Client: The site on this target, a CheY-like receiver domain from Rhodobacterales, mixes hydrophobic side chains with polar groups and a loose N-terminal tail. How does a binder cover the oily parts without stranding the polar ones? I have an 82-residue minibinder.

Target: MNAHVPTPTAQNVLNIILIEDDDGDAKAVLRALSQSRIANPVHRMRDGIEALAFLRGEGATRPPEHYVVLLDINMPRMNGHEFMAELRNDPRLNRAVVFMLSTSRDETDIARAYDKNVAGYVLKGNAGMDFLRLINGVEHFWRIVVLPDMTQPGQPRGG

Starting binder: KIEIYLMPKEEAIKFLKNNEKTKKLAEKFLKKKEKIKIPFKSKDGKKKLYGYLFLPSDDTAILLVGEESDDEEKELEKILNN

Consultant: Structures and outcomes here all come from computation, not experiment. In the starting model, the binder's first strand forms backbone hydrogen bonds with target Asn12 and Leu14, and its last helix lies against target Leu132 and Asn136. Each step is compared with the reference, the best design so far.

Client: Does K21A/E75I hurt or help predicted binding?

Consultant: Neither. Binder loop residue Lys21 gives up target Met1, and helical Glu75 loses a faint touch on target Met129. Neither replacement finds a steady partner, so those contacts seem dispensable. The starting design remains the reference.

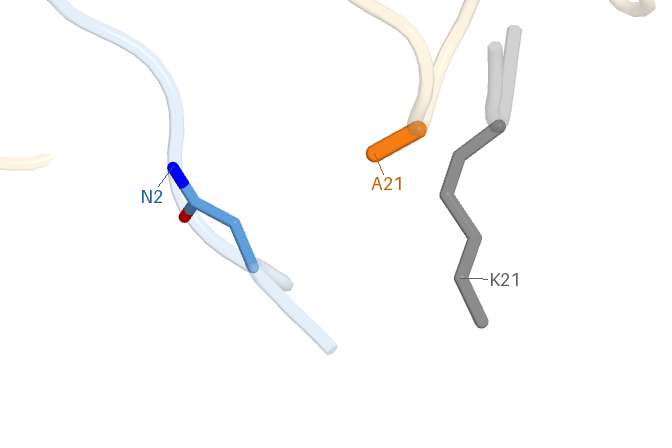
K21A near target Asn2, with the old binder overlaid on the new pose; old side chains are gray, new ones orange and target residues blue. The close-ups each come from a single predicted structure, whose polar contacts are dashed; the discussion ignores those that don't recur across predictions.

Client: Would F54V/L63V make a stronger or weaker binder?

Consultant: Much weaker, by prediction. Both binder strand residues shrink: position 54 stops brushing target Ile135, and 63 loses target Pro8. The pose shifts, and binder Ile79 loses target Arg133 and its hydrogen bond to Asn136. Their bulk may help seat the binder.

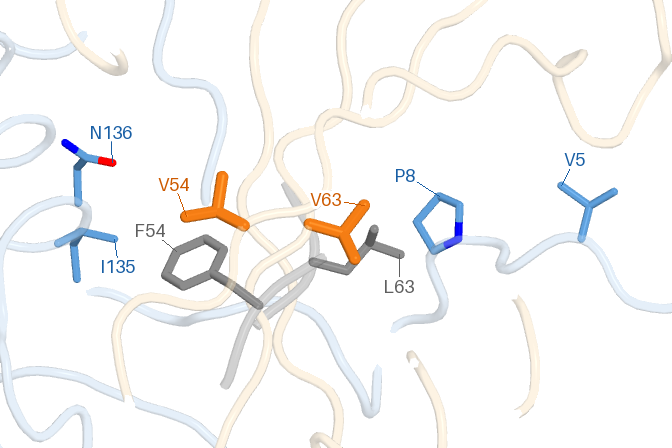
F54V/L63V with target Val5, Pro8, Ile135 and Asn136.

Client: Against the reference, does E3M/K41I improve binding?

Consultant: Yes, predicted binding improves. In the binder's first strand, Glu3 meets only target Ala39, whereas methionine also reaches Val13 and Asn40. A flexible, uncharged chain plausibly suits that partly hydrophobic patch. Binder Ile41 has no steady contact, replacing a lysine that grazes target His4, but credit cannot be divided. Both mutations enter the reference.

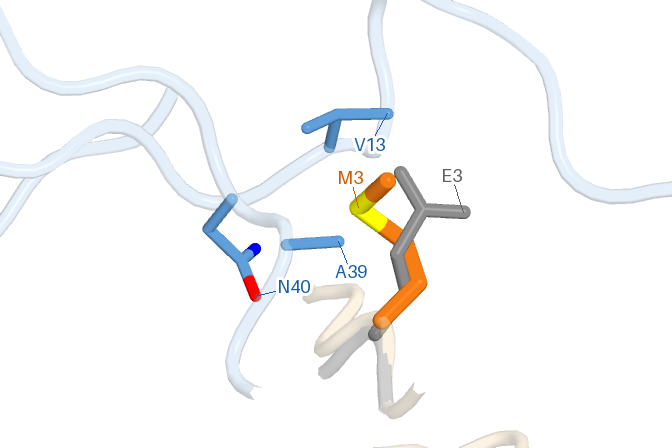
E3M with target Val13, Ala39 and Asn40.

Client: Does K33R/L76F raise the affinity?

Consultant: No, predicted affinity drops. Arginine in the binder's loop only skims target Glu139, as lysine does. In the last helix, Phe76 makes fuller contact with target Leu132 than leucine manages, so the contacts don't explain the loss.

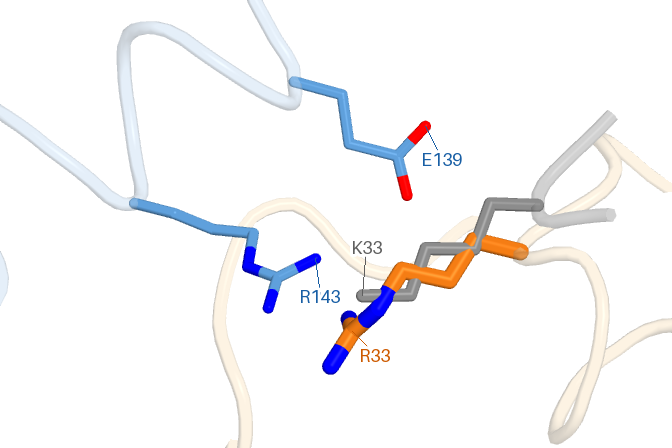
K33R with target Glu139 and Arg143.

Client: Say whether I4L/I62Y hurts or helps.

Consultant: It hurts predicted binding badly. Binder Leu4 keeps its backbone hydrogen bonds and its contacts with target Leu14 and Phe131, but trades packing against Asn40 for Ile135. Binder Tyr62 meets target Ile135 and Trp142, just as isoleucine does. So little change hardly accounts for the drop, though these strand positions may be sensitive to shape.

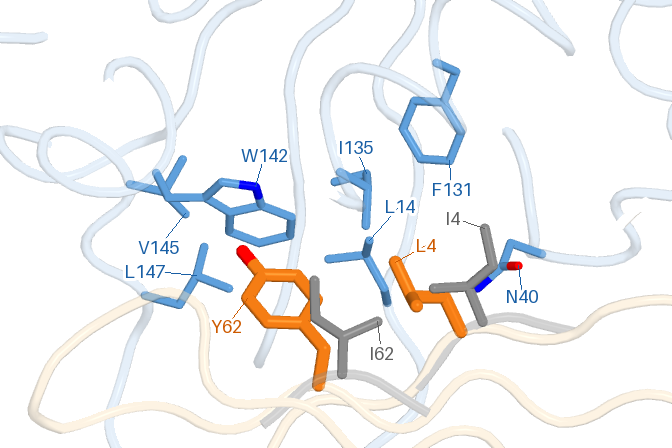
I4L/I62Y with target Leu14, Asn40, Phe131, Ile135 and Trp142.

Client: With L6D/P56D, is the binder stronger or weaker?

Consultant: Weaker, in the model. Binder Asp6 gains a hydrogen bond to target His66 but loses leucine's contact with Leu14. Binder Asp56 leaves target Trp142 for a hydrogen bond to His140 and a salt bridge with Arg143, while binder Ile62 loses target Ile135. The polar gains apparently cannot repay the lost hydrophobic cover.

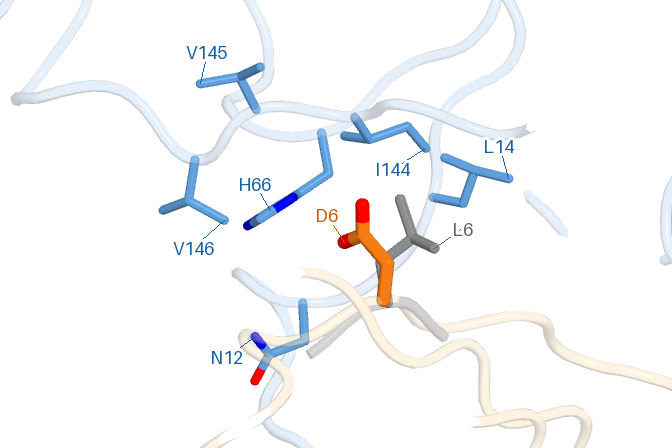
L6D with target Asn12, Leu14 and His66.

Client: Is binding better with K43E/D59E than with the reference?

Consultant: No, predicted binding is on a par. Both are binder loop positions. The longer Glu59 turns a marginal touch on target Arg95 into a salt bridge and reaches Leu147, while position 43 stops grazing target Thr7. Water may compete for that bridge. The reference stays.

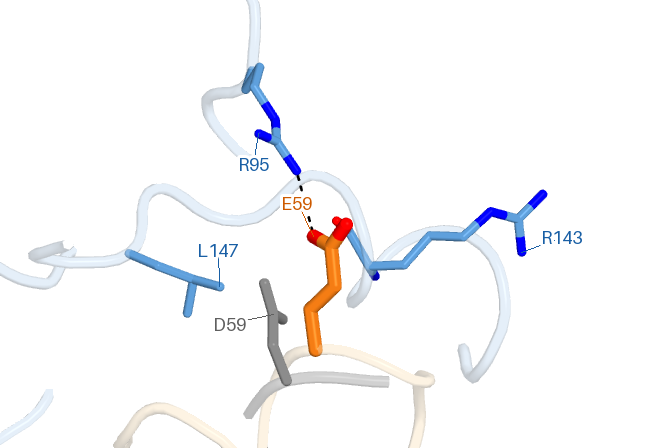
D59E with target Arg95, Arg143 and Leu147.

Client: Does affinity improve with I4V/L80T?

Consultant: No, computed affinity falls. Valine is one carbon shorter than binder Ile4 and no longer reaches target Phe131. In the last helix, Thr80 only brushes target Asn136, which leucine rests against, and binder Ile79 loses target Met129. Both smaller side chains probably leave the interface underfilled.

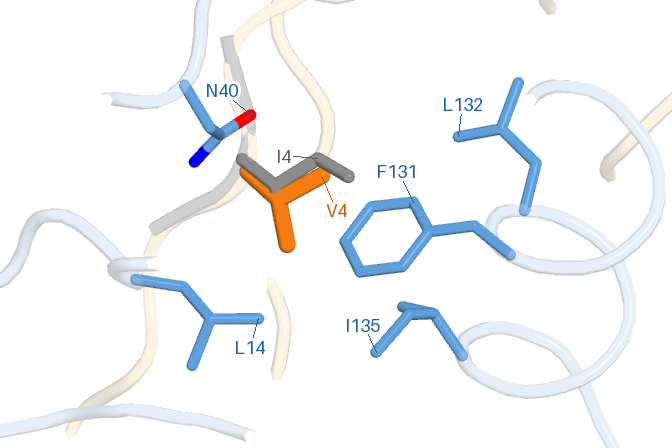
I4V with target Leu14, Asn40, Phe131, Leu132 and Ile135.

Client: Does E10D/D59E help or hurt?

Consultant: Neither, the prediction says. Position 10, in the binder's first helix, has no steady target contact with either acid. Binder Glu59 again reaches target Leu147, this time without the Arg95 salt bridge, suggesting that the bridge is unreliable and worth little.

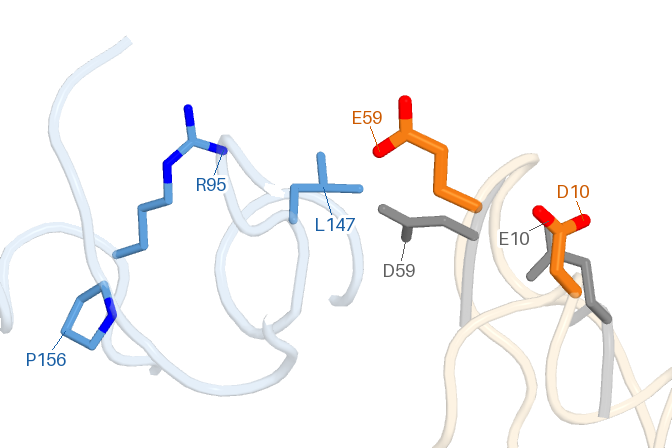
E10D/D59E with target Arg95, Leu147 and Pro156.

Client: Would you call I4L/F15Y stronger or weaker?

Consultant: Weaker, as modelled. Binder Leu4 here exchanges target Phe131 for Ile135. In the first helix, Tyr15 keeps phenylalanine's contact with target Val5 and adds packing and a hydrogen bond to Pro6. Binder Ile2 and Leu6 gain contacts too, to no avail. Every step replacing Ile4 so far declines, hinting that its shape matters, though each includes another mutation.

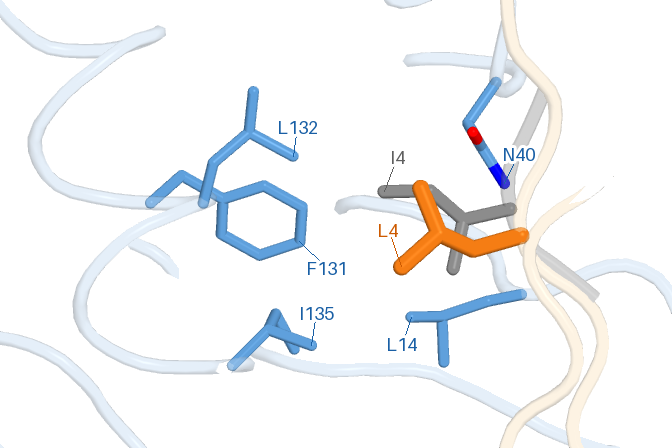
I4L with target Leu14, Asn40, Phe131, Leu132 and Ile135.

Client: Compared with the reference, does K33S/K35F bind better?

Consultant: No, predicted binding declines. The binder's loop loses Lys33's slight touch on target Glu139 and Lys35's hydrogen bond to Asn136, which a phenylalanine side chain cannot supply. Binder Ile4 also loses target Phe131, and Ile62 loses Ile135. This polar link may steady the neighboring packing.

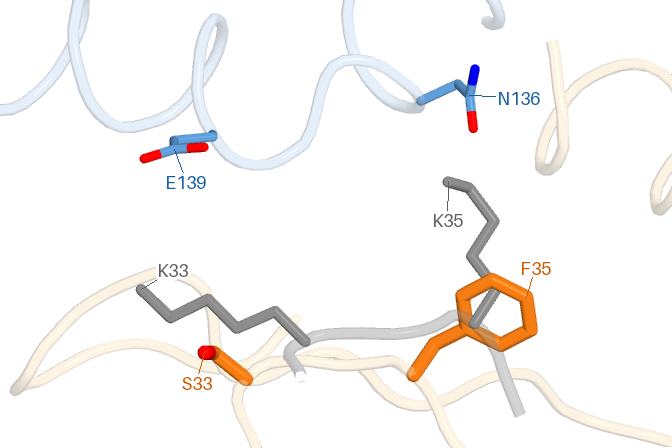
K33S/K35F with target Asn136 and Glu139.

Client: Is affinity higher with F40L/P56I?

Consultant: Yes, predicted affinity improves. Binder Ile56 keeps proline's contact with target Trp142, and isoleucine generally suits a strand better. Binder Leu40 meets target Ala3 where phenylalanine meets Val5. The pose shifts: binder Tyr5 gains target Val5 and Pro6, hydrogen bonding to the latter's backbone, though binder Leu6, Phe15 and Phe54 each lose a contact. A better seat for the target's tail may explain the gain, but neither mutation is isolated. Both join the reference.

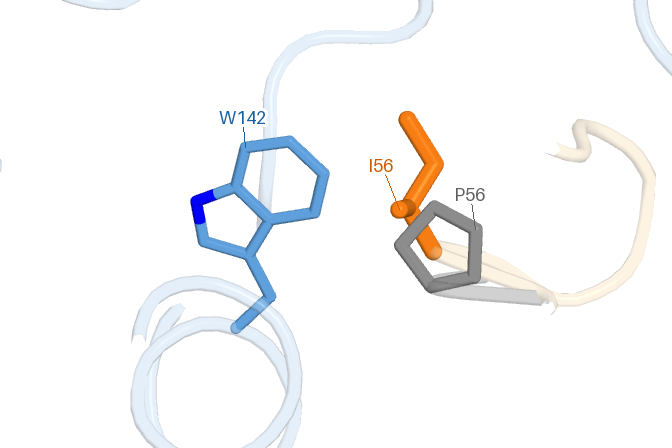
P56I with target Trp142, the old binder overlaid on the new pose.

Client: Say whether I41T/K43E helps or hurts.

Consultant: Neither, computationally. In this reference, binder Ile41 forms backbone hydrogen bonds with target Ala3 and Val5. Threonine, also at home in strands, preserves these and the contact with His4, losing only Asn2. Binder Glu43 hydrogen bonds to target Thr7, which lysine merely grazes. The changes may cancel, and the reference stands.

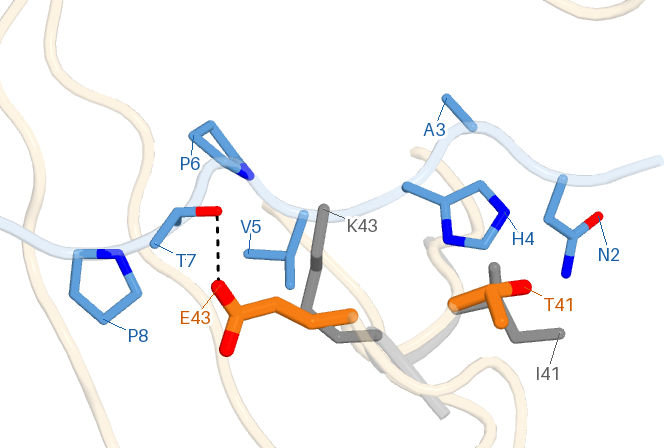
I41T/K43E along the target's tail, Asn2 through Pro8.

Client: Does S42F/D70E give a stronger or weaker binder?

Consultant: A far weaker one is predicted. Binder loop residue 70 has no steady target contact either way. Phe42 presses against target Val5, which serine only skims, and the pose shifts. Despite gains elsewhere, binder Met3 loses target Val13, and Tyr5 loses Val5 and its hydrogen bond to Pro6. The ring may crowd the tail out of place.

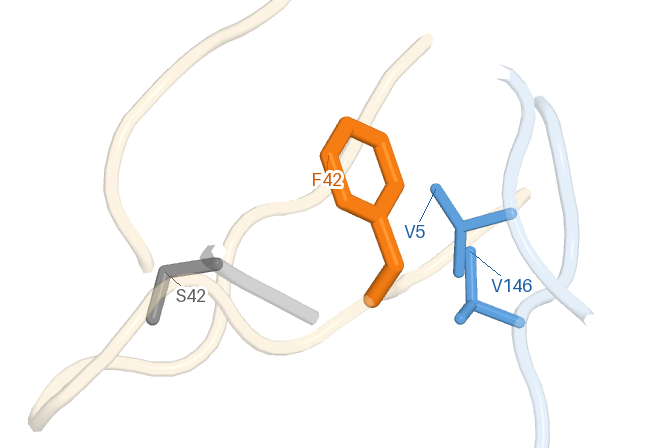
S42F with target Val5 and Val146, the old binder overlaid on the new pose.

Client: Does K35E/L63E improve on the reference's binding?

Consultant: No, predicted binding declines sharply. Binder Glu35 loses lysine's hydrogen bond to target Asn136. Binder Glu63 gives up leucine's contact with target Pro6 and just brushes Pro8, a poor setting for a charge. The pose shifts, and binder Met3 and Tyr5 lose the same contacts as in the previous step.

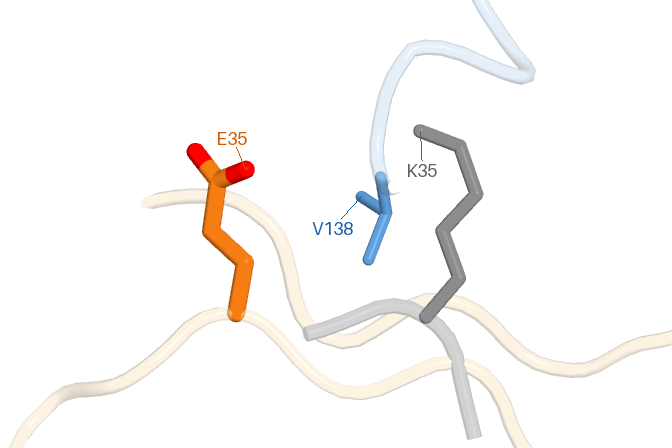
K35E with target Val138, the old binder overlaid on the new pose.

Client: Which design is best overall?

Consultant: The one carrying E3M/F40L/K41I/P56I. It is predicted to bind better than the start, with a confidently modelled interface.

Final binder: KIMIYLMPKEEAIKFLKNNEKTKKLAEKFLKKKEKIKIPLISKDGKKKLYGYLFLISDDTAILLVGEESDDEEKELEKILNN

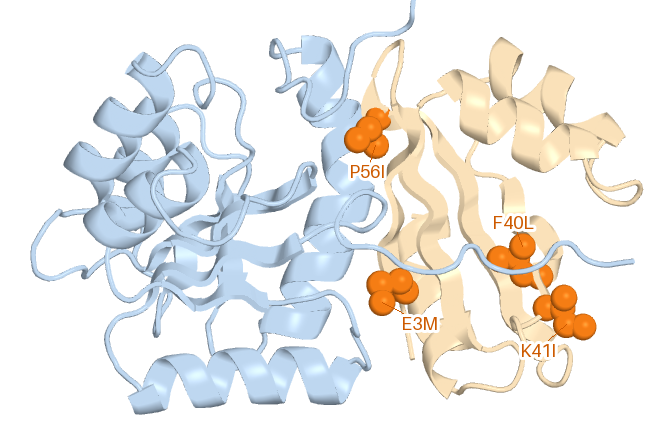
The final complex, with the target pale blue, the binder pale orange and side chains that differ from the start as orange spheres.

Client: What does this target want from a binder?

Consultant: The predictions favor backbone pairing supported by well-fitted hydrophobic side chains, though paired mutations leave individual roles uncertain. The binder's first strand carries much of the interface: Met3 against target Val13 and Ala39, Ile4 against Leu14 and Phe131, Tyr5 against the tail, and Leu6 against Leu14 and His66.

Along that tail, they favor leucine at binder positions 40 and 63, a strand-forming residue at 41 and a small one at 42. Against the target's last helix, they favor binder Ile56 on Trp142, Ile79 and Leu80 for cover, and Lys35 hydrogen bonding to Asn136.

Avoid acids at binder positions 6, 35, 56 and 63, smaller residues at 4, 54, 63 and 80, leucine at 4, and aromatic rings at 35, 42, 62 and 76. Extra polar contacts at 43 and 59 bring no predicted gain.